# Reading a nanobody interface with a SpoIIAA-like protein

The target, a SpoIIAA-like protein from Azospirillum: MGTYSVTPTKWGLHVRMQGDLSITQRDAAIAEIAGHFNALRGKSWTSLIEFDHFQAENFRPERVVELVRLAKSCGHLRSAIVLTDWQWASTMADTMIAAGADDQVRIFVLPDWADEGCEIAMPWVLHGGAVPLVSEAA

The starting nanobody (numbered sequentially along the chain): EVQLVESGGGQVETGGSLRLSCQASGSTSSINYMAWFRQRPGKEREFVATIFFENDRTTYGSSVKGRFTISRDNAKSTVYLQMNSLKPEDTAVYYCYAVRGVRHSWGQGTQVTVSS

Structure prediction before any mutation:
């Protein structure tokens, strides 16, 4: 049994997905996330997305690509994606690349997220971190 | 892109210590973090340790916490894994892993064998 939450914050959105979400829960989570975009439009905003022991049997990359593209059109600037399970890192990376968001997203694999994970990811969410992707063009 | 080369693997007795190194080259200024993974015989690749370049924070897999230490040389994109109190269960190929944004790179792996 899984849970999800979507919480507006001062900087944007905090999304958490935990465990084994049903297809209905996943669709509801996507709709709830998108439901915040109108209020965020015209602002620069960021997100923290947590997949805590996430069972991704129902993961739909195409739905996530559409959501990410829509977020970008609504002022989304940066996201930190936190995974407790490394197996999903490649799938998430491929999804972000397909969405054209690979320079705005950082993926963190943090096995014990519940204790310390927000602190590790938050510099990227709040400030963009110290290492931008644009330097790879050298 | 980023190329990763591991070194320092070898054979050691139970209770012993070994230090692995991973040197990154190429587009290293954009690396967000580097990590070690391992693949034990007959098992899937599993997480060992991560170090985040922005603030040098570290995380560890539960089976190695307290025994392994990940560190780096700030002047170079080189990461170390100090492995102490080694057990036969630590026998594996150890892989270096680097992430920049969403993109990632793997090293070729180095064998660690812990004998009884």
């Amino acid at each position: 049994m899984g849970t999800y939450s979507v919480t507006p914050t001062k900087w944007g959105l905090h999304v958490r997905m935990q465990g084994d979400l049903s297809i209905t829960q996943r669709d509801a989570a996507i709709a709830e996330i998108a439901g915040h975009f109108n209020a965020l439009r015209g602002k620069s905003w960021t997100s923290l997305i947590e997949f805590d022991h996430f069972q991704a049997e129902n993961f739909r990359p195409e739905r996530v690509v559409e959501l990410v593209r829509l977020a970008k059109s609504c002022g989304h600037l940066r996201s930190a994606i936190v995974l407790t399970d490394w197996q999903w890192a490649s799938t998430m990376a491929d999804t972000m690349i397909a969405a054209g968001a690979d320079d705005q997203v950082r993926i963190f694999v943090l096995p014990d997220w519940a204790d310390e994970g927000c602190e590790i990811a938050m510099p990227w969410v709040l400030h963009g971190g110290a290492v931008p992707l644009v330097s790879e063009a050298a | 892109e980023v190329q990763l080369v591991e070194s320092g693997g070898g054979q050691v007795e139970t209770g012993g210590s070994l230090r692995l190194s991973c040197q990154a080259s190429g587009s290293t200024s954009s690396i967000n973090y580097m990590a070690w993974f391992r693949q034990r015989p007959g098992k899937e690749r599993e997480f060992v340790a991560t170090i985040f370049f922005e603030n040098d924070r570290t995380t560890y897999g539960s089976s190695v916490k307290g025994r392994f230490t990940i560190s780096r040389d700030n002047a170079k994109s080189t990461v170390y894994l100090q492995m102490n109190s080694l057990k036969p269960e630590d026998t594996a190929v150890y892989y270096c892993y680097a992430v920049r944004g969403v993109r990632h790179s793997w090293g070729q792996g180095t064998q660690v064998t812990v004998s009884s």

All structures and effects reported here were computed by a prediction model, not measured.

## 1. Y33W + F52W + R100K

The binder's Y33 (CDR1) hydrogen-bonded to the backbone of target I107 and packed against I107 and F108. F52 (CDR2) touched target F108, L110 and I120, while R100 (CDR3) had no steady partner.

Predicted affinity decreased sharply, so the starting design remained the incumbent, the best so far. The model could not place the variant reliably. Two tryptophans may have crowded the target's strand, but no substitution was tested alone.

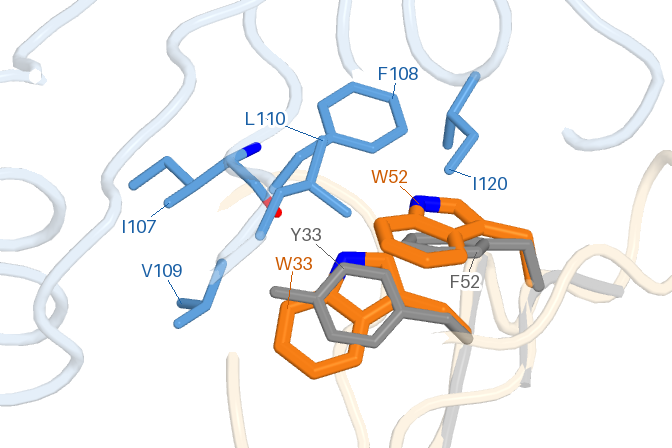
Y33W and F52W laid onto the incumbent's pose near target I107, F108 and L110, with old side chains gray, new ones orange and target residues blue. In every panel, a dashed line is a polar contact in that particular model; the text goes by what most predictions agree on, which may be fewer bonds.

## 2. G101W

In CDR3, G101 made a backbone-to-backbone hydrogen bond with target I107.

Tryptophan was predicted to diminish binding greatly and was dropped. No dependable pose emerged. A rigid indole probably fitted poorly where glycine had let the two backbones approach closely.

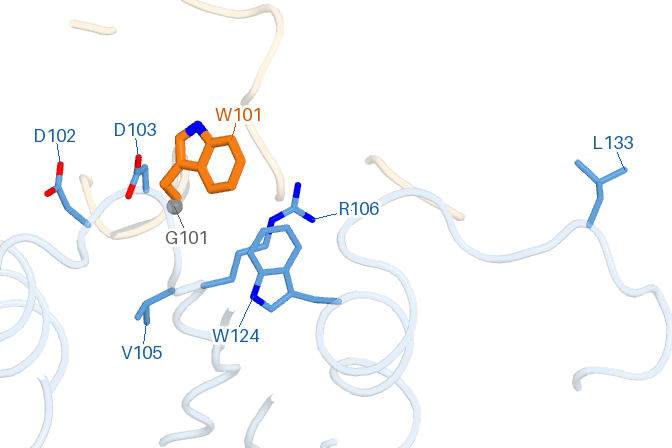
G101W with target D102, D103, V105 and R106.

## 3. I31L + T59I + Y97G

The binder's I31 (CDR1) had no steady contact, T59 (CDR2) grazed target L110 and I120, and Y97 (CDR3) just brushed target A89.

Predicted binding was essentially unchanged, and the incumbent stayed. I59 packed against L110 and I120, whereas L31 and G97 had no lasting contacts. Either the added packing mattered little or the other substitutions offset it.

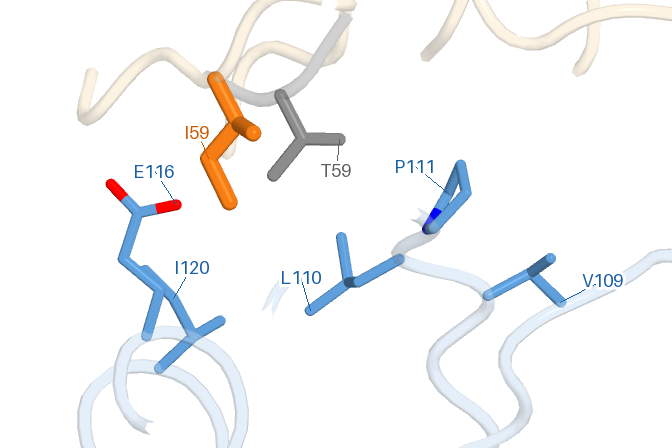
T59I with target L110, P111 and I120.

## 4. F52Y + G101R + H104R

The binder's F52 lay against target F108, L110 and I120, and G101 bonded to the I107 backbone. H104 (CDR3) packed against and hydrogen-bonded to S90 on a target helix.

Predicted binding was much stronger, and this design became the incumbent. Y52 kept its packing and added a hydrogen bond to the backbone of target V109. R101 gave up the I107 bond but formed a salt bridge with target D103, while also lying against the like-charged R106. R104 kept both S90 interactions and added a salt bridge with target D94.

The pose shifted as well. The binder's Y33, F47 and Y97 now packed on target W86, R45 stopped doing so, and Y33 lost its I107 hydrogen bond and F108 contact. Pairing arginines with aspartates plausibly helped, though the credit belongs to the set.

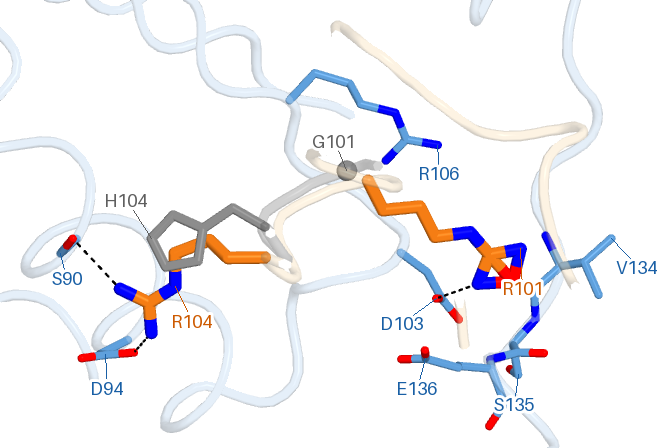
G101R and H104R with target S90, D94, D103 and R106.

## 5. T50W + R100F + R103V

T50 (CDR2) scarcely reached target W86, and R100 had no steady contact. R103 (CDR3) packed against target I97 and formed a salt bridge with D102.

These substitutions were predicted to diminish binding severely and were discarded. With no trustworthy pose, the cause was uncertain: valine could not keep the salt bridge, and the new aromatic rings may have lacked room.

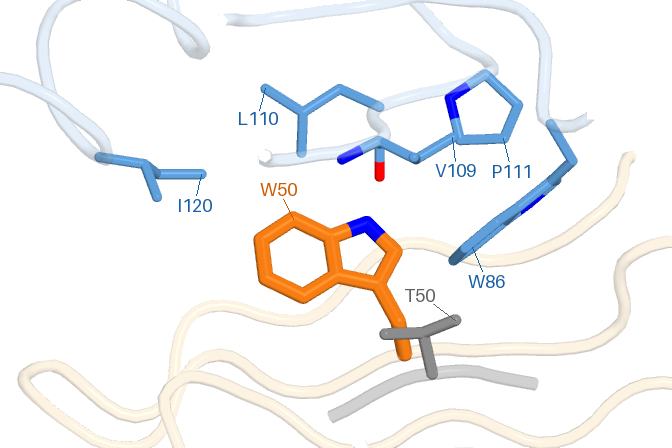
T50W with target W86, V109, L110 and P111.

## 6. Y33F

In the incumbent, the binder's Y33 rested on target W86.

Predicted affinity increased, and F33 was carried forward. The ring still packed on W86, while the binder's R104 lost its hydrogen bond to target S90. The contacts did not explain the gain. Possibly the hydroxyl, with no target partner since the pose shifted, had been costly to bury.

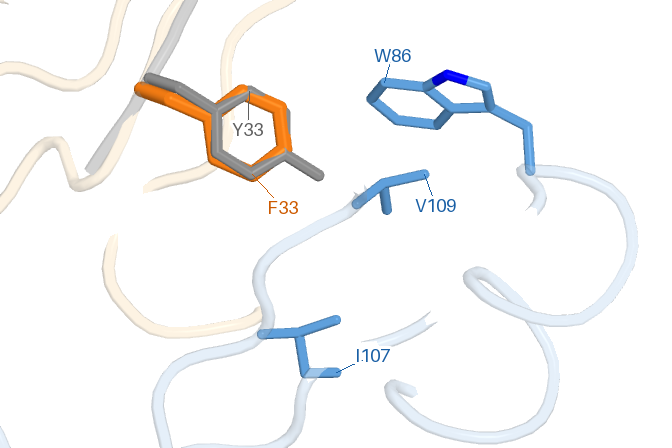
Y33F with target W86, I107 and V109.

## 7. S30R + N55S + R57F

S30 (CDR1) had no steady contact. In CDR2, N55 grazed target E119 and I120, and R57 formed a salt bridge with E119 while packing on I120.

The trio was predicted to boost binding and gave a new incumbent. R30 formed a salt bridge with target D103, again near R106, and S55 only skimmed I120. F57 gave up the E119 bridge and packed on both L110 and I120. Elsewhere, the binder's Y52 lost contact with I120, and E54 with target P123.

A ring may have suited this hydrophobic patch better than a charge, or a second arginine at D103 may have helped. The design did not separate the two.

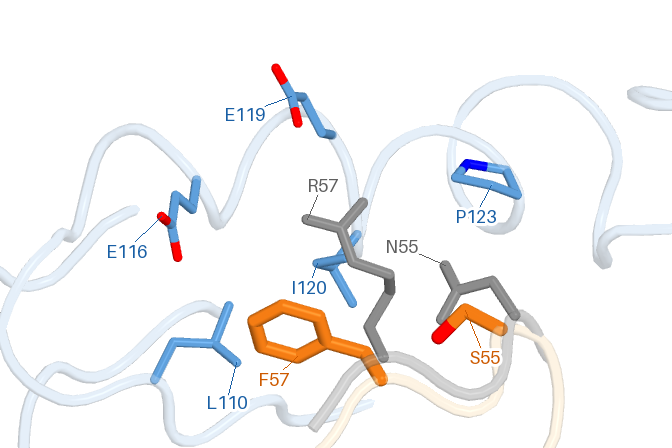
R57F and N55S with target L110, E119, I120 and P123.

## 8. R103H

The binder's R103 lay along target I97 and paired with D102 in the adjoining loop.

Predicted binding was far weaker, with no reliable pose, and arginine stayed. This single substitution showed that the position mattered in itself. Histidine is shorter and mostly neutral, so it probably could not both cover I97 and pair with D102.

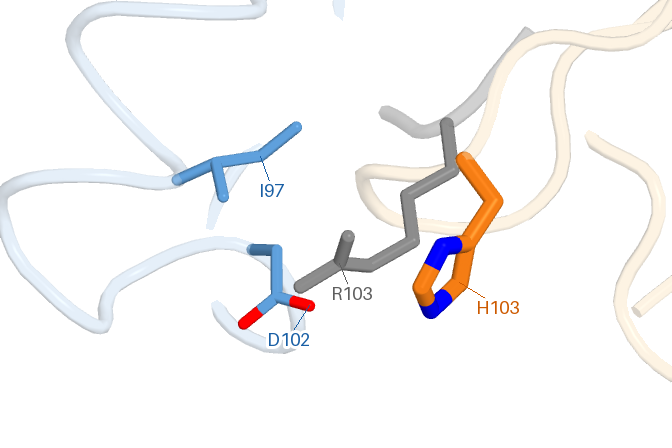
R103H laid onto the incumbent's pose beside target I97 and D102.

## 9. T50V + E54M + R103N

The binder's T50 grazed target W86. E54 (CDR2) packed on target G129 and A130 and hydrogen-bonded to the A130 backbone, while R103 engaged I97 and D102.

Predicted affinity decreased steeply, leaving the incumbent in place. The complex could not be modelled with confidence. Losing R103 might have sufficed, so little could be learned about V50 or M54.

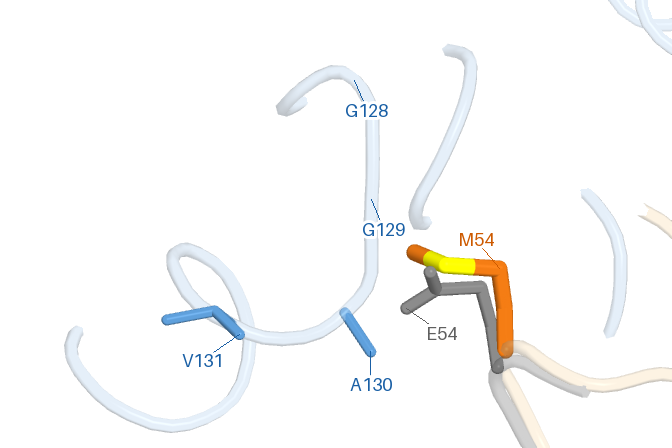
E54M laid onto the incumbent's pose near target G129, A130 and V131.

## 10. S55N + F57R + R101G

The binder's S55 skimmed target I120, F57 covered L110 and I120, and R101 touched D103 and R106, forming a salt bridge with the former. All three reverted to their starting residues.

The reversions were predicted to diminish binding greatly and were not kept. N55 brushed I120, R57 regained its E119 salt bridge and G101 its I107 backbone bond. The pose shifted, bringing the binder's N32 and F33 onto target F108 and F33 onto V109. Meanwhile Y52 lost F108 and E54 lost A130. The recovered polar bonds apparently did not repay the loss of R101, F57 and the pose that accompanied them.

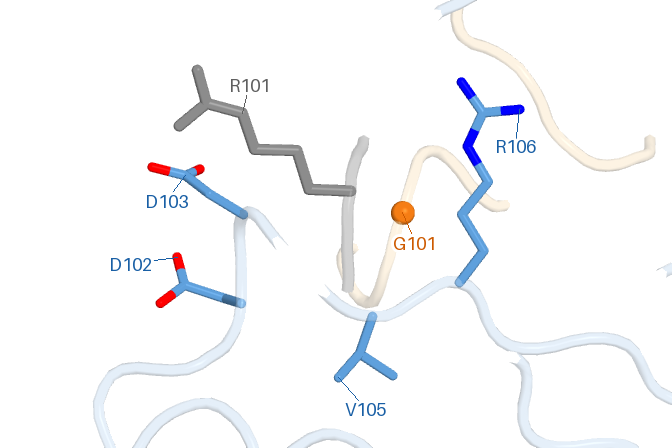
R101G with target D102, D103, V105 and R106.

## 11. F33L + Y52S + R103L

The binder's F33 touched target W86. Y52 packed on F108 and L110 and bonded to the V109 backbone, and R103 engaged I97 and D102.

Predicted binding was much weaker, and the incumbent held. No credible pose was found. Two rings and a charge had gone at once, so lost packing and the lost salt bridge were both plausible causes.

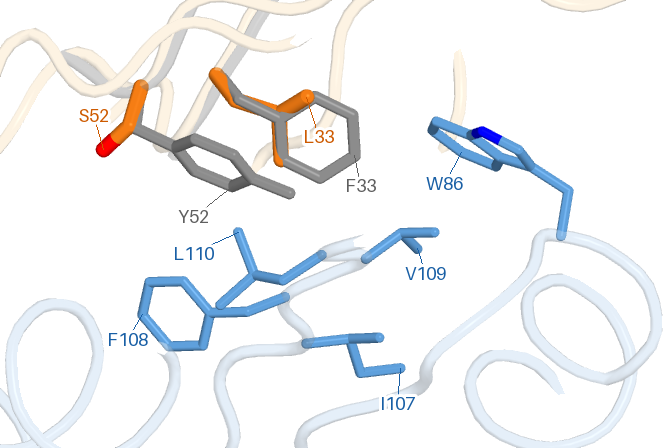
Y52S and F33L laid onto the incumbent's pose near target W86, F108, V109 and L110.

## 12. Y97I + R101E + R103S

In CDR3, Y97 packed on target W86, while R101 and R103 formed salt bridges with target D103 and D102, respectively.

Predicted affinity decreased heavily, and the variant was set aside without a convincing pose. Both bridging arginines were gone, and glutamate may have been repelled by the acidic loop despite the nearby target R106.

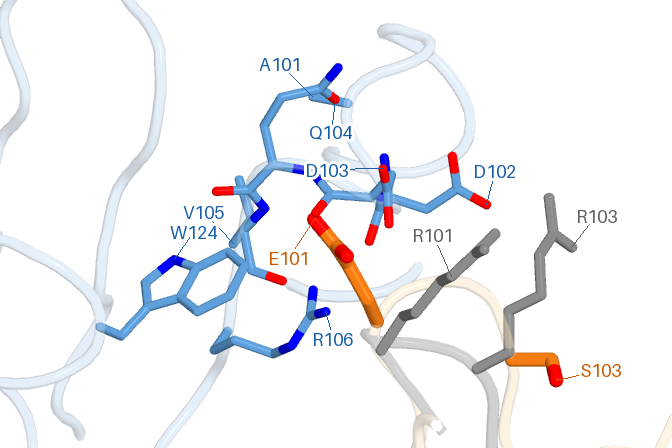
R101E and R103S laid onto the incumbent's pose near target D102, D103 and R106.

## 13. F57M + T59L + R104Y

The binder's F57 covered target L110 and I120, and T59 touched P111. R104 packed on S90 and formed a salt bridge with D94.

This combination was predicted to diminish binding strongly and was rejected. Its placement was uncertain. Tyrosine could not supply the charge for D94, although the CDR2 substitutions may also have disturbed packing.

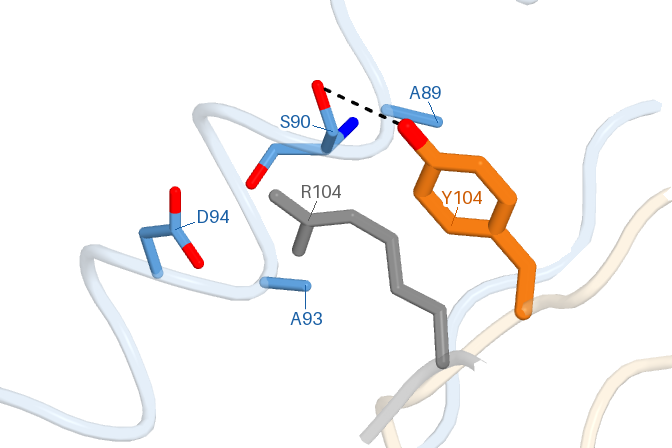
R104Y with target A89, S90, A93 and D94.

## 14. R30S + N32D + R101G

The binder's R30 and R101 both formed salt bridges with target D103, close to R106. N32 (CDR1) packed against R106 and hydrogen-bonded to the I107 backbone.

Predicted binding was far weaker, so the incumbent remained. S30 made no steady contact, and G101 only grazed target D102 and V105 to I107. D32 gained a salt bridge with R106 but lost the backbone bond. The binder's V102 picked up target M96, while E54 lost A130. One new bridge seemingly could not compensate for leaving D103 without either arginine.

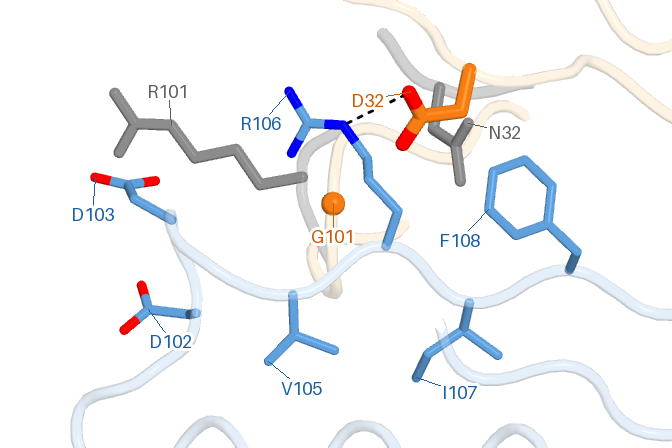
R101G and N32D with target D103, R106 and I107.

## 15. E54K + R101N + R103V

The binder's E54 contacted target G129 and A130, while R101 and R103 paired with D103 and D102.

Predicted affinity decreased sharply, and none of the substitutions was retained. The model settled on no firm pose. Neutral residues facing the acidic loop were a likely cause, which obscured any effect of the charge reversal at 54.

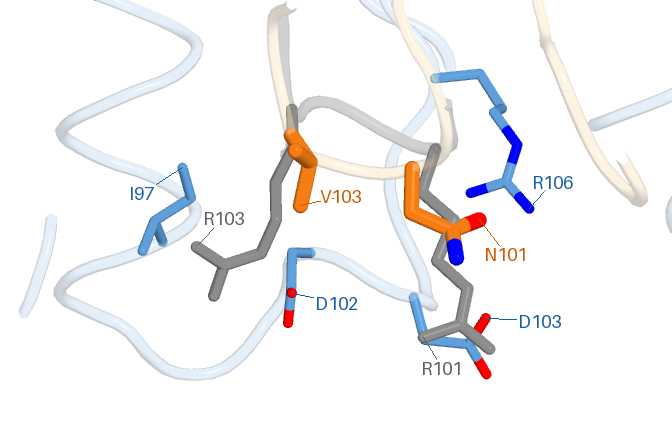
R101N and R103V laid onto the incumbent's pose near target I97, D102, D103 and R106.

## 16. Y52I + T59Y + R103Y

The binder's Y52 engaged the target strand from F108 to L110, T59 touched P111, and R103 contacted I97 and D102.

Predicted binding was again much weaker, with no dependable pose, and the incumbent stood. Isoleucine lacked the ring and hydroxyl of Y52, and tyrosine lacked the charge of R103. Either loss, or the bulk at 59, could have been responsible.

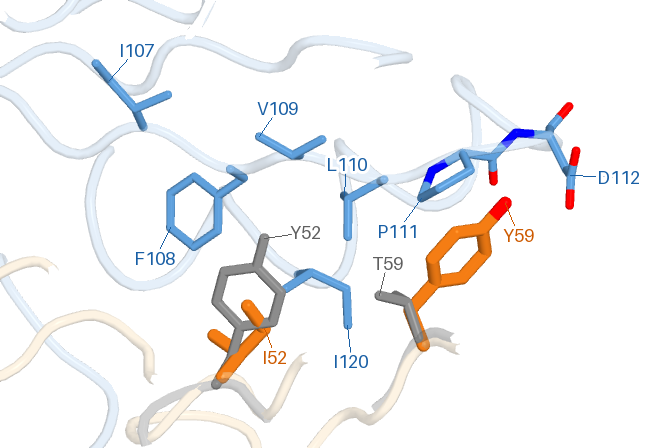
T59Y and Y52I laid onto the incumbent's pose near target F108, V109, L110 and P111.

## What this target wants from a binder

The best overall was design 7, carrying S30R + Y33F + F52Y + N55S + R57F + G101R + H104R. Its interface was modelled confidently, and its predicted binding was much stronger than that of the starting nanobody.

Final sequence: EVQLVESGGGQVETGGSLRLSCQASGSTSRINFMAWFRQRPGKEREFVATIYFESDFTTYGSSVKGRFTISRDNAKSTVYLQMNSLKPEDTAVYYCYAVRRVRRSWGQGTQVTVSS

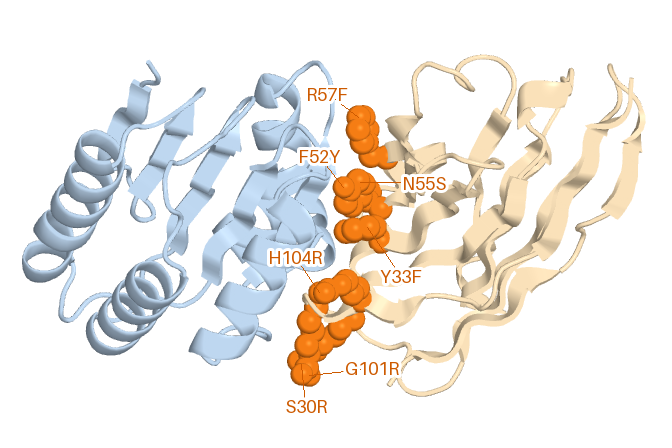
The final complex, with the target pale blue, the binder pale orange and side chains that differ from the start as orange spheres.

The predictions favored arginines facing the target's aspartates: binder R103 at D102, R30 and R101 at D103, and R104 at D94. The evidence was firmest for R103, since every design that replaced it fared far worse, including a single substitution. The others changed only in groups, and R30 and R101 were accommodated despite the neighboring target R106.

On the nonpolar surfaces, the predictions favored aromatic rings. The binder's F33, F37, F47 and Y97 gathered around target W86, with phenylalanine preferred over tyrosine at 33. Y52 covered target F108 and L110, and F57 covered L110 and I120. The smaller binder V102 packed among target A93, I97, V105 and I107. Binder N32, Y52 and E54 added hydrogen bonds to the target backbone at I107, V109 and A130.

The predictions argued against stripping positive charge from the side facing the acidic loop, and against tryptophan at binder position 101. Tryptophans at 33, 50 and 52, and smaller residues at 52, appeared only in poorly performing combinations, so those warnings are less certain.